# A nanobody against a CRM domain, residue by residue

The starting design was a 119-residue nanobody, modelled against helices and adjoining loops of a CRM domain-containing protein from Bacillota.

Target sequence: MLNSKQRTILKAKASVLDPVFQIGKNGITDTVLEEIDNALRARELIKVKVLKNCDYTARDIIGAVAEEVGAEPVQAIGNMIVLYRVSDKTGIKHVL

Starting nanobody: EVQLVESGGGVVQPGGSLRLSCAASGFTISPLRMYWYRQAAGIERELIASISRRGNTNYVDSVKGRFTISRDNSENTMYLQMNSLRAEDTGLYYCAAFKRRDFSYEFYWGQGTLVTVSS

The two are predicted to dock like this:
């Protein structure tokens, strides 16, 4: 679980990130969760866009998505969710 | 039939307390993350608290320290203890579950229970 200092650092780092992909009309599927998992393993800190045609909002889903992929929910702002998960990938430069 | 039923709402004075319950039927809550949302008049429904399948809790800042979410998986029920209530806490309180259905994940909502904080 992240403390407030860690959250502040992660929010600052996330502010300059582009979304790695989008969640649209089909919502959260097994494929979407797998893509999120792969992105977290590669990058540790990711931003995902929730499109307007999705039936639920960034705030609705950030907690549930984070739990399904074992990530920390960092921020839901506008139509974006920010997720963090430490990676054991060899050679990775850790975000925290 | 999959159903969530909230109860425990009512009218209280500022500074008072209420305990909300969310009883689930037609499914078990034990493997699921569970949520409390609230909706004030004219405002979109907002997430206020959640509790993971393992009991880890999260709160929005406006309720942190005053509200406590908990679960009793043996009773298939989630709770929200609300203390130090304020006028701005007035609204319709919904419980929710986020669970897989067929090929995607969906929110399942209760009907809501009304909380009114007024003198």
């Amino acid at each position: 679980m992240l403390n407030s200092k860690q959250r502040t650092i992660l929010k600052a780092k996330a502010s300059v990130l582009d979304p790695v992909f989008q969640i649209g009309k089909n919502g959260i599927t097994d494929t979407v969760l797998e893509e999120i998992d792969n992105a977290l393993r590669a990058r540790e800190l990711i931003k995902v866009k929730v499109l307007k045609n999705c039936d639920y909002t960034a705030r609705d889903i950030i907690g549930a998505v984070a739990e399904e992929v074992g990530a920390e929910p960092v921020q839901a702002i506008g139509n974006m969710i920010v997720l963090y998960r430490v990676s054991d990938k060899t050679g990775i430069k850790h975000v925290l | 039939e999959v159903q969530l039923v909230e109860s425990g709402g009512g009218v209280v004075q500022p500074g008072g307390s209420l305990r909300l319950s969310c009883a689930a039927s037609g499914f078990t809550i034990s493997p699921l993350r569970m949520y409390w949302y609230r909706q004030a008049a004219g405002i979109e429904r907002e997430l206020i608290a959640s509790i993971s399948r393992r009991g880890n809790t999260n709160y929005v800042d406006s309720v942190k320290g005053r509200f406590t979410i908990s679960r009793d998986n043996s009773e298939n029920t989630m709770y929200l203890q609300m203390n130090s209530l304020r006028a701005e806490d007035t609204g319709l309180y919904y419980c929710a579950a986020f669970k897989r259905r067929d090929f995607s994940y969906e929110f399942y909502w209760g009907q809501g229970t009304l909380v009114t904080v007024s003198s």

The nanobody's CDR3 loop supplied much of the interface. Its F98, Y105 and F107 lay against a largely nonpolar patch that included target I28, L33, I61 and A64, and Y35 of CDR1 also touched that alanine. Salt bridges joined binder R33, E44 and R100 to target E67, R59 and D30, respectively. Numbering is sequential along each chain and follows no antibody scheme.

All structures and effects described here are a structural model's predictions, plausible but untested by experiment. Each step altered the parent sequence, meaning the best design up to that point.

## CDR3 and the CDR2 edge

The first step combined R100D/Y105F in CDR3. R100 had paired with target D30, while Y105 had rested on target I28 and L33 and shared a backbone hydrogen bond with I28. The pair was predicted to be deleterious, and no reliable binding pose emerged. An aspartate facing another aspartate would be expected to repel it, though the loss of the tyrosine hydroxyl may also have mattered.

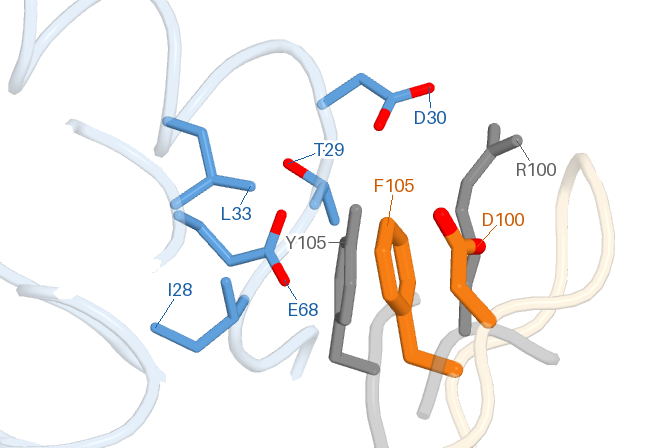
R100D/Y105F overlaid on the parent pose, with old side chains in gray, new ones in orange, and target I28, T29, D30, L33 and E68 in blue. Throughout, dashed lines are the polar contacts of just the one model drawn; the text goes by what most predictions agree on, which may be fewer bonds.

Next came R53F, at a CDR2 arginine with no consistent target contact. This change was predicted to be deleterious, leaving the nanobody's placement uncertain. No lost contact explained it, but a positive charge may have been useful near the acidic target residues E67 and E68.

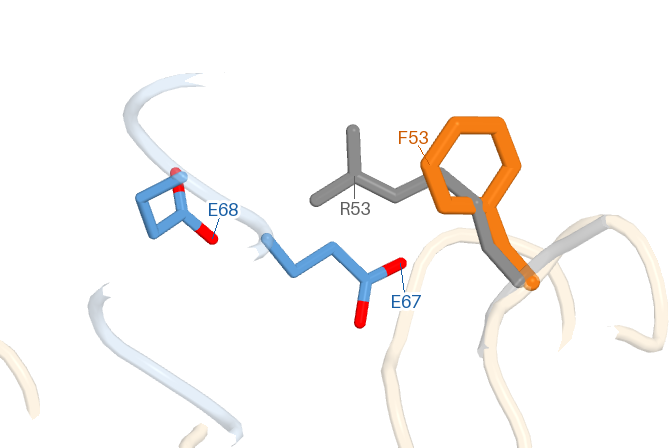
R53F overlaid on the parent pose beside target E67 and E68.

S52N/F103W altered a CDR2 serine that had no stable partner and a CDR3 phenylalanine that only grazed target T29 and D30. Together they were predicted to be deleterious. The model could not settle on a complex, and such sparse contacts offered no clear reason.

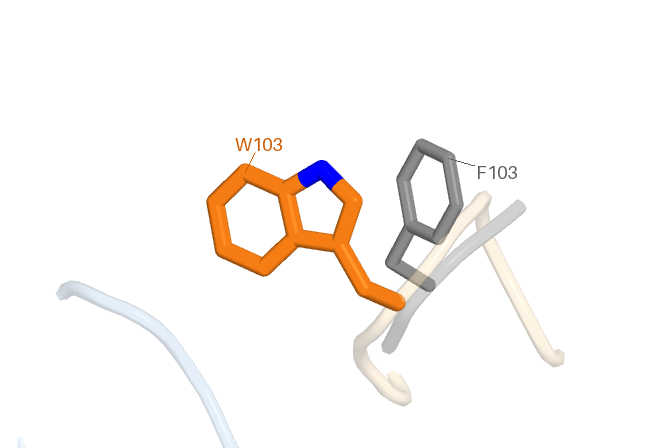
The F103W change in close-up.

## The aromatic center

Y35H/Y105D replaced two tyrosines, the first lying on target A64 and the second on target I28 and L33. The predicted effect was deleterious, with no dependable pose. Placing a charged aspartate against nonpolar side chains was a plausible cost, although it could not be separated from the effect of the histidine.

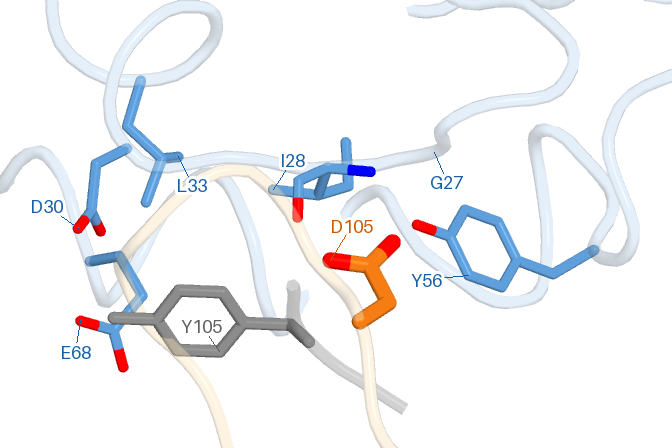
Y105D overlaid on the parent pose among target I28, D30, L33, Y56 and E68.

F107I exchanged the CDR3 ring that covered target D60 and I61 for a smaller, branched side chain. On this parent sequence it was predicted to be deleterious, and the docking became uncertain. Isoleucine may have covered too little surface for the interface as it then stood.

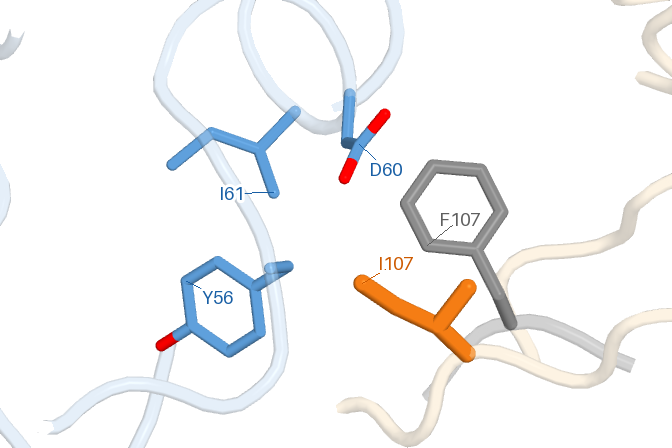
F107I beside target Y56, D60 and I61.

F98 spanned target I28 and A64, and the following step made it F98V. Valine was predicted to be deleterious and gave no trustworthy pose. Although still nonpolar, it was probably too short to bridge the target's loop and helix.

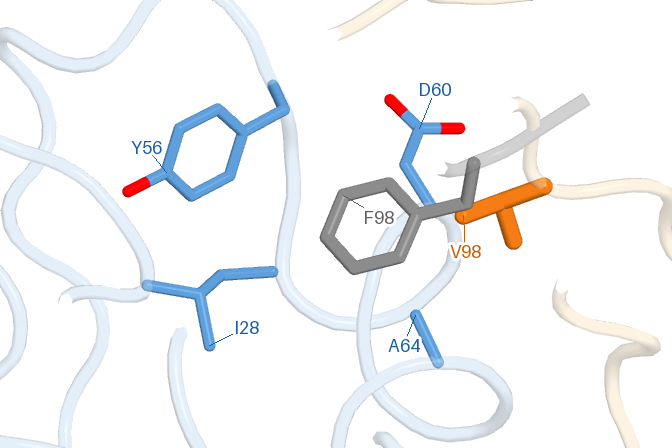
F98V with target I28, Y56, D60 and A64.

F107R put a positive charge in place of the ring over target D60 and I61. The prediction was deleterious, with the complex poorly defined. Arginine could in principle pair with the aspartate, but its charged tip was likely a poor match for the neighboring isoleucine.

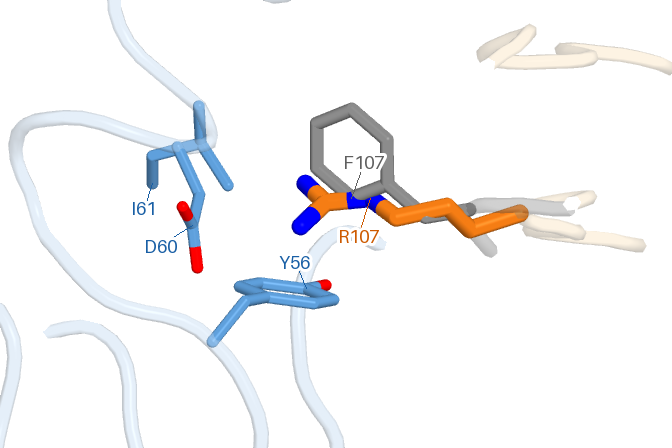
F107R overlaid on the parent pose near target Y56, D60 and I61.

## Along the target's acidic helix

R53K/F98L kept a positive charge at the unpartnered CDR2 position and put leucine where phenylalanine had met target I28 and A64. The combination was predicted to be neutral, so the parent sequence was retained. K53 found no lasting contact, and L98 only brushed target A64 and E68.

Elsewhere, binder R45 gained a salt bridge to target D60, and the backbones of binder F103 and F107 formed hydrogen bonds to target D30 and Y56, respectively. Binder E44 lost its bridge to target R59, and binder F107 came off target D60. These gains and losses may have roughly cancelled.

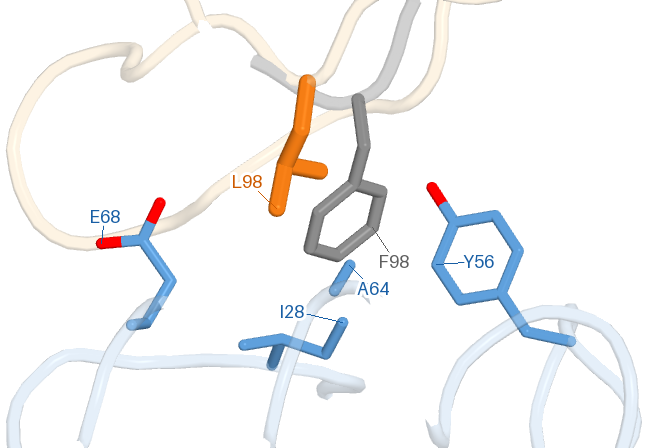
F98L with target I28, Y56, A64 and E68.

R53G removed the side chain of that same CDR2 arginine, which had no fixed partner. Glycine was predicted to be deleterious, and no convincing pose was found. Either the missing charge or a more flexible loop could have been responsible.

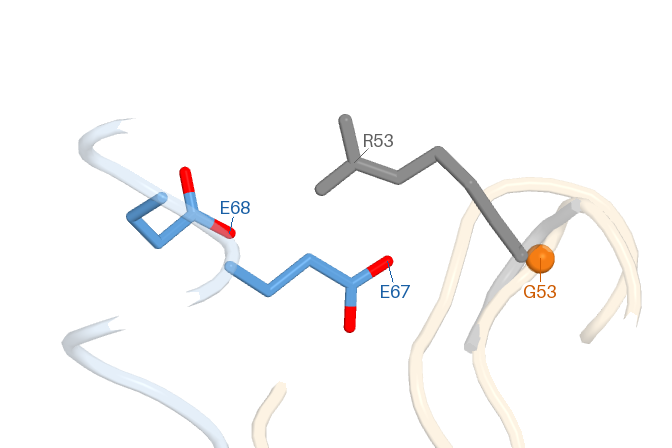
R53G overlaid on the parent pose near target E67 and E68.

In CDR1, R33 lay against target E67 and formed a salt bridge with it. The change R33K was predicted to be deleterious, leaving the binding mode unresolved. Charge alone was apparently insufficient here, perhaps because lysine lacks arginine's broad, flat end.

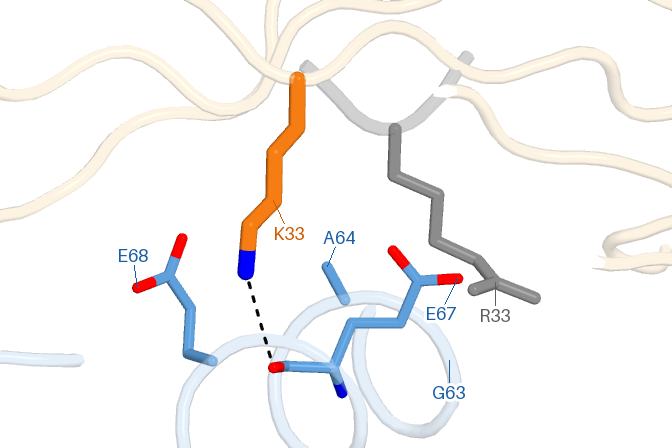
R33K facing target G63, A64, E67 and E68.

## Beside the target's loop

F98L/S104A changed the ring on target I28 and A64 along with a CDR3 serine that skimmed target N26, I28 and T29. This pairing was predicted to be deleterious and could not be placed reliably. Since F98L had been tolerated alongside R53K, either the serine mattered or the lysine had compensated for the leucine.

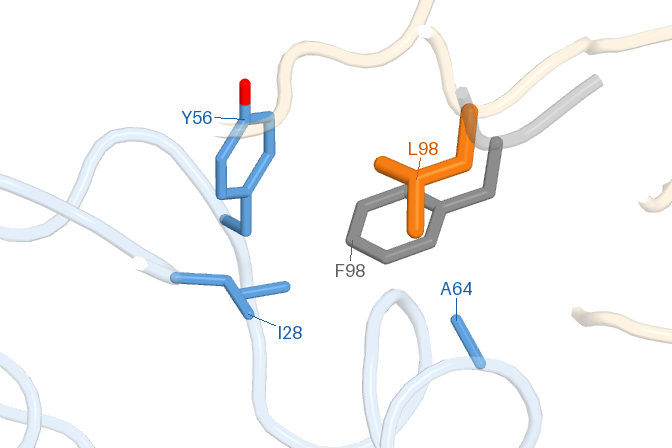
F98L beside target I28, Y56 and A64.

S52Q/Y105M lengthened the unengaged CDR2 serine and swapped the tyrosine on target I28 and L33 for methionine. The model predicted a deleterious effect and gave no firm pose. A flexible chain may have been a poor substitute for a rigid ring, though the glutamine could have contributed.

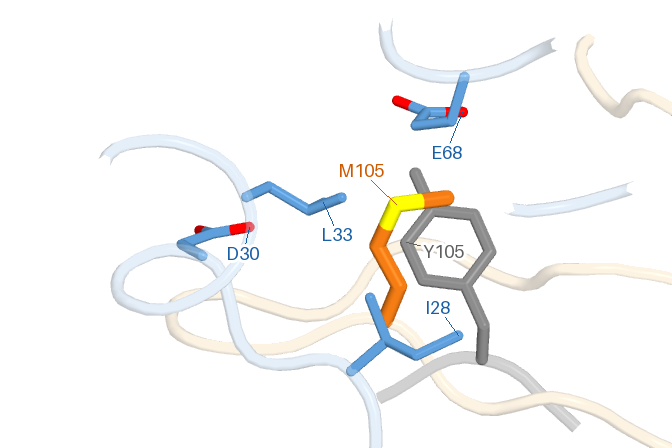
Y105M among target I28, D30, L33 and E68.

Y105H, made alone, offered target I28 and L33 a different aromatic ring. It was predicted to be deleterious, with the nanobody's position again in doubt. Histidine is smaller and more polar than tyrosine, and probably covered these nonpolar residues less well.

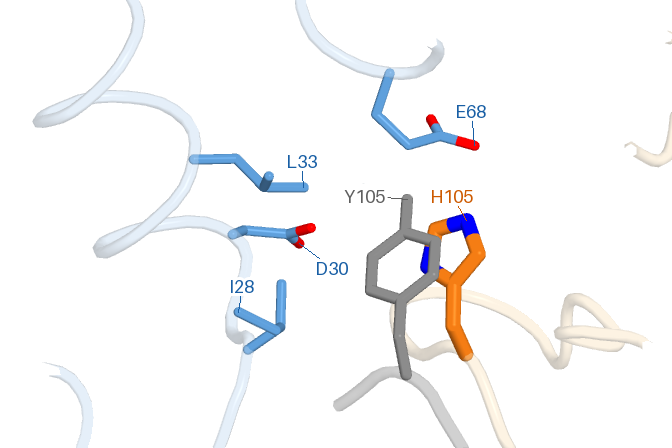
Y105H overlaid on the parent pose with target I28, D30, L33 and E68.

## CDR1 and CDR2 over the helix

R53V introduced a short, nonpolar branch where arginine had held no regular contact. The change was predicted to be deleterious and produced no credible complex. Phenylalanine, glycine and valine had now fared alike, while the variant carrying lysine had held level, suggesting a preference for positive charge at this position.

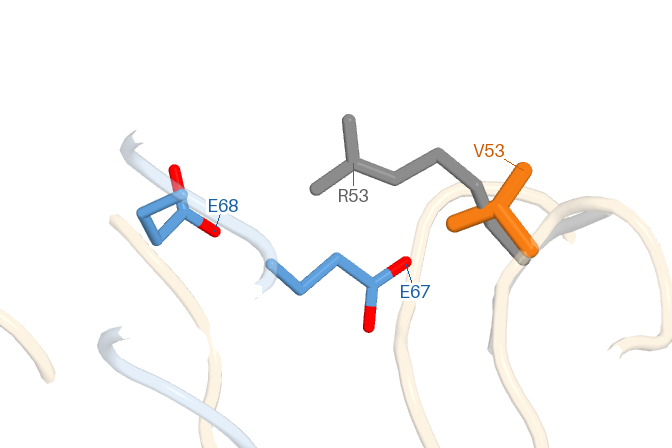
R53V overlaid on the parent pose next to target E67 and E68.

R33Y replaced the arginine paired with target E67 by an uncharged aromatic residue. It was predicted to be strongly beneficial, and this variant became the parent sequence. Y33 settled onto target G63 and A64. Binder Y35 left target A64 and hydrogen-bonded to the backbone of target D60, framework Y37 also bonded to that aspartate, and binder F98 gained contact with target Y56. The bridge from binder E44 to target R59 disappeared.

Glycine and alanine leave a shallow, open patch on a helix, which likely suited a flat ring. That fit and the new hydrogen bonds appeared to outweigh the lost salt bridges, which often contribute little when exposed to water.

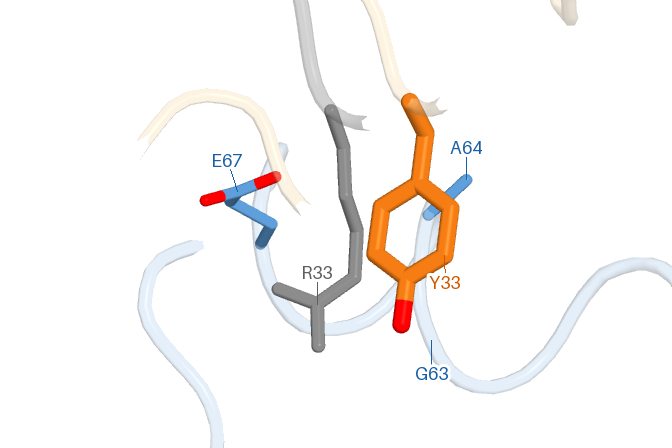
R33Y with target G63, A64 and E67.

## Along the CDR3 strand

F103K/Y105I was made on the new parent sequence. There, F103 shared a backbone hydrogen bond with target D30, while Y105 touched target I28, L33 and E68 and hydrogen-bonded to target I28, Y56 and E68. The pair was predicted to be strongly deleterious.

The backbone bonds to target D30 and I28 survived, but the side chain of I105 lay only against target E68. Its position's other hydrogen bonds vanished, and binder F98 lost touch with target Y56. Uncovering the nonpolar patch was a likely cause, although the lysine's share was unknown.

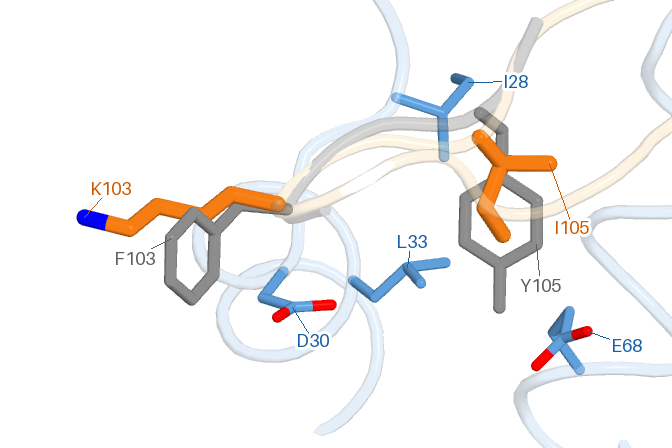
F103K/Y105I with target I28, D30, L33 and E68.

F103T/F107I replaced two phenylalanines, one bonded through its backbone to target D30 and the other lying across target Y56, D60 and I61. Predicted to be beneficial, both changes joined R33Y in the parent sequence. T103 kept the backbone bond, and I107 stayed on target Y56 and D60. Binder Y35 now leaned on target D60, while binder F98 lost contact with target I61.

A backbone bond needs no ring, which may explain why threonine fitted. F107I alone had been deleterious in the starting design, so its effect may have depended on Y33 or T103, or the threonine may have outweighed its cost.

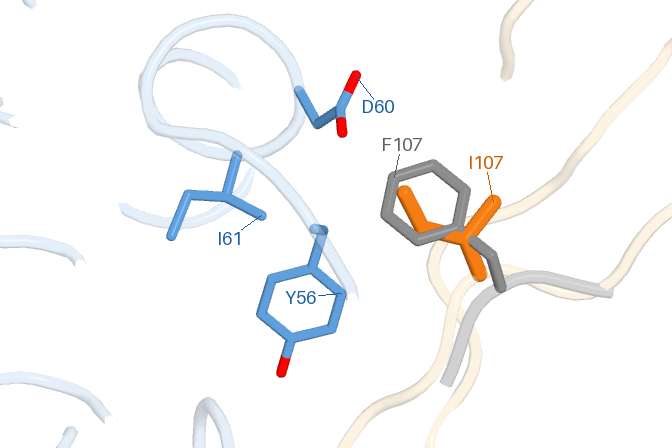
F107I near target Y56, D60 and I61.

Y105I was then made by itself, at the tyrosine that covered target I28, L33 and E68 and bonded through its backbone to target I28 and Y56. The predicted effect was strongly deleterious, and no well-defined pose remained. Isoleucine was therefore costly even without F103K, probably because it lacked the ring's reach and breadth.

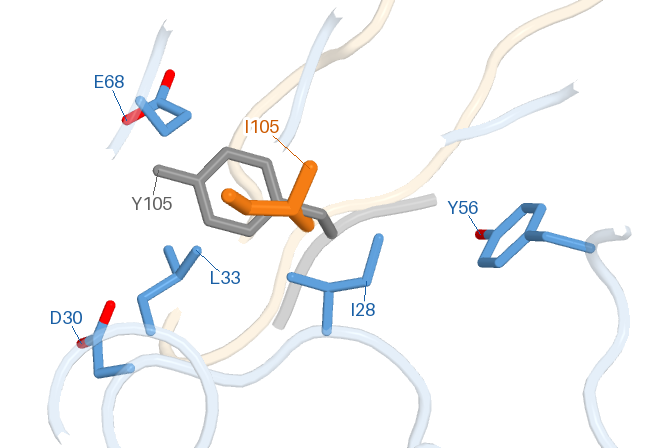
Y105I among target I28, D30, L33, Y56 and E68.

E106P changed a CDR3 glutamate that made only glancing contact with target Y56. Proline was predicted to be strongly deleterious, and the model found no secure placement. It restricts the backbone and removes an amide hydrogen, so it may have distorted the strand that positioned binder Y105.

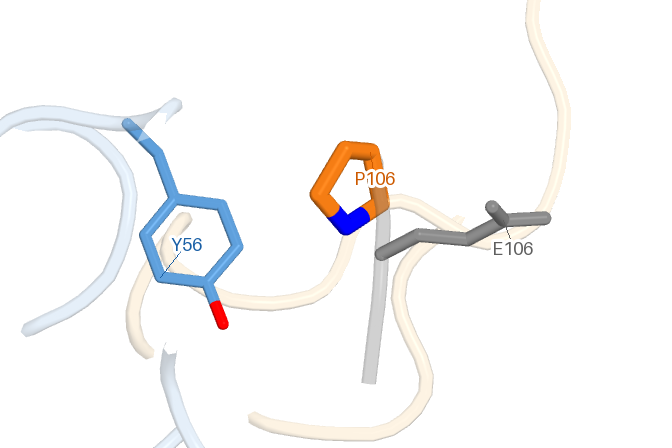
E106P overlaid on the parent pose beside target Y56.

## The whole interface

The best design carried R33Y/F103T/F107I. Together these changes were predicted to be strongly beneficial relative to the start, and the complex was modelled with confidence.

Final nanobody: EVQLVESGGGVVQPGGSLRLSCAASGFTISPLYMYWYRQAAGIERELIASISRRGNTNYVDSVKGRFTISRDNSENTMYLQMNSLRAEDTGLYYCAAFKRRDTSYEIYWGQGTLVTVSS

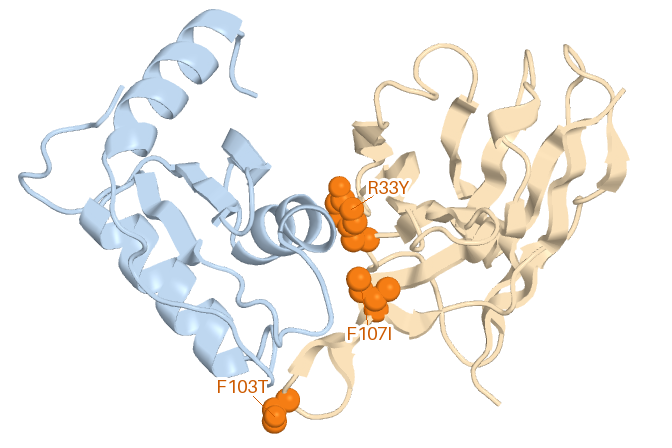
The final complex, with the target in pale blue, the binder in pale orange and the R33Y/F103T/F107I side chains as orange spheres.

The predictions favored a binder built around aromatic side chains: Y33 on the flat patch at target G63 and A64, F98 across target I28, Y56 and A64, and Y105 over target I28, L33 and E68. Backbone hydrogen bonds from binder positions 103 and 105 held CDR3 against target D30 and I28. With Y33 present, threonine at 103 and nonpolar isoleucine at 107 were favored as a pair.

Around that center, the target's acidic residues were matched by hydrogen-bond donors and positive charges. In the final model, binder Y35 and Y37 engaged target D60, binder S52 and R53 bonded to target E67, and binder R53 and R100 formed salt bridges with target E68 and D30, respectively.

The predictions argued against replacing the binder's Y105, shrinking F98 to valine, removing the positive charge at 53, or placing lysine at 33, proline at 106 or arginine at 107. An acid at 100 also looked unfavorable, though it was only tried in a pair. Overall, they favored broad rings on the target's nonpolar patches, an undistorted CDR3 backbone and positive charge at the acidic rim.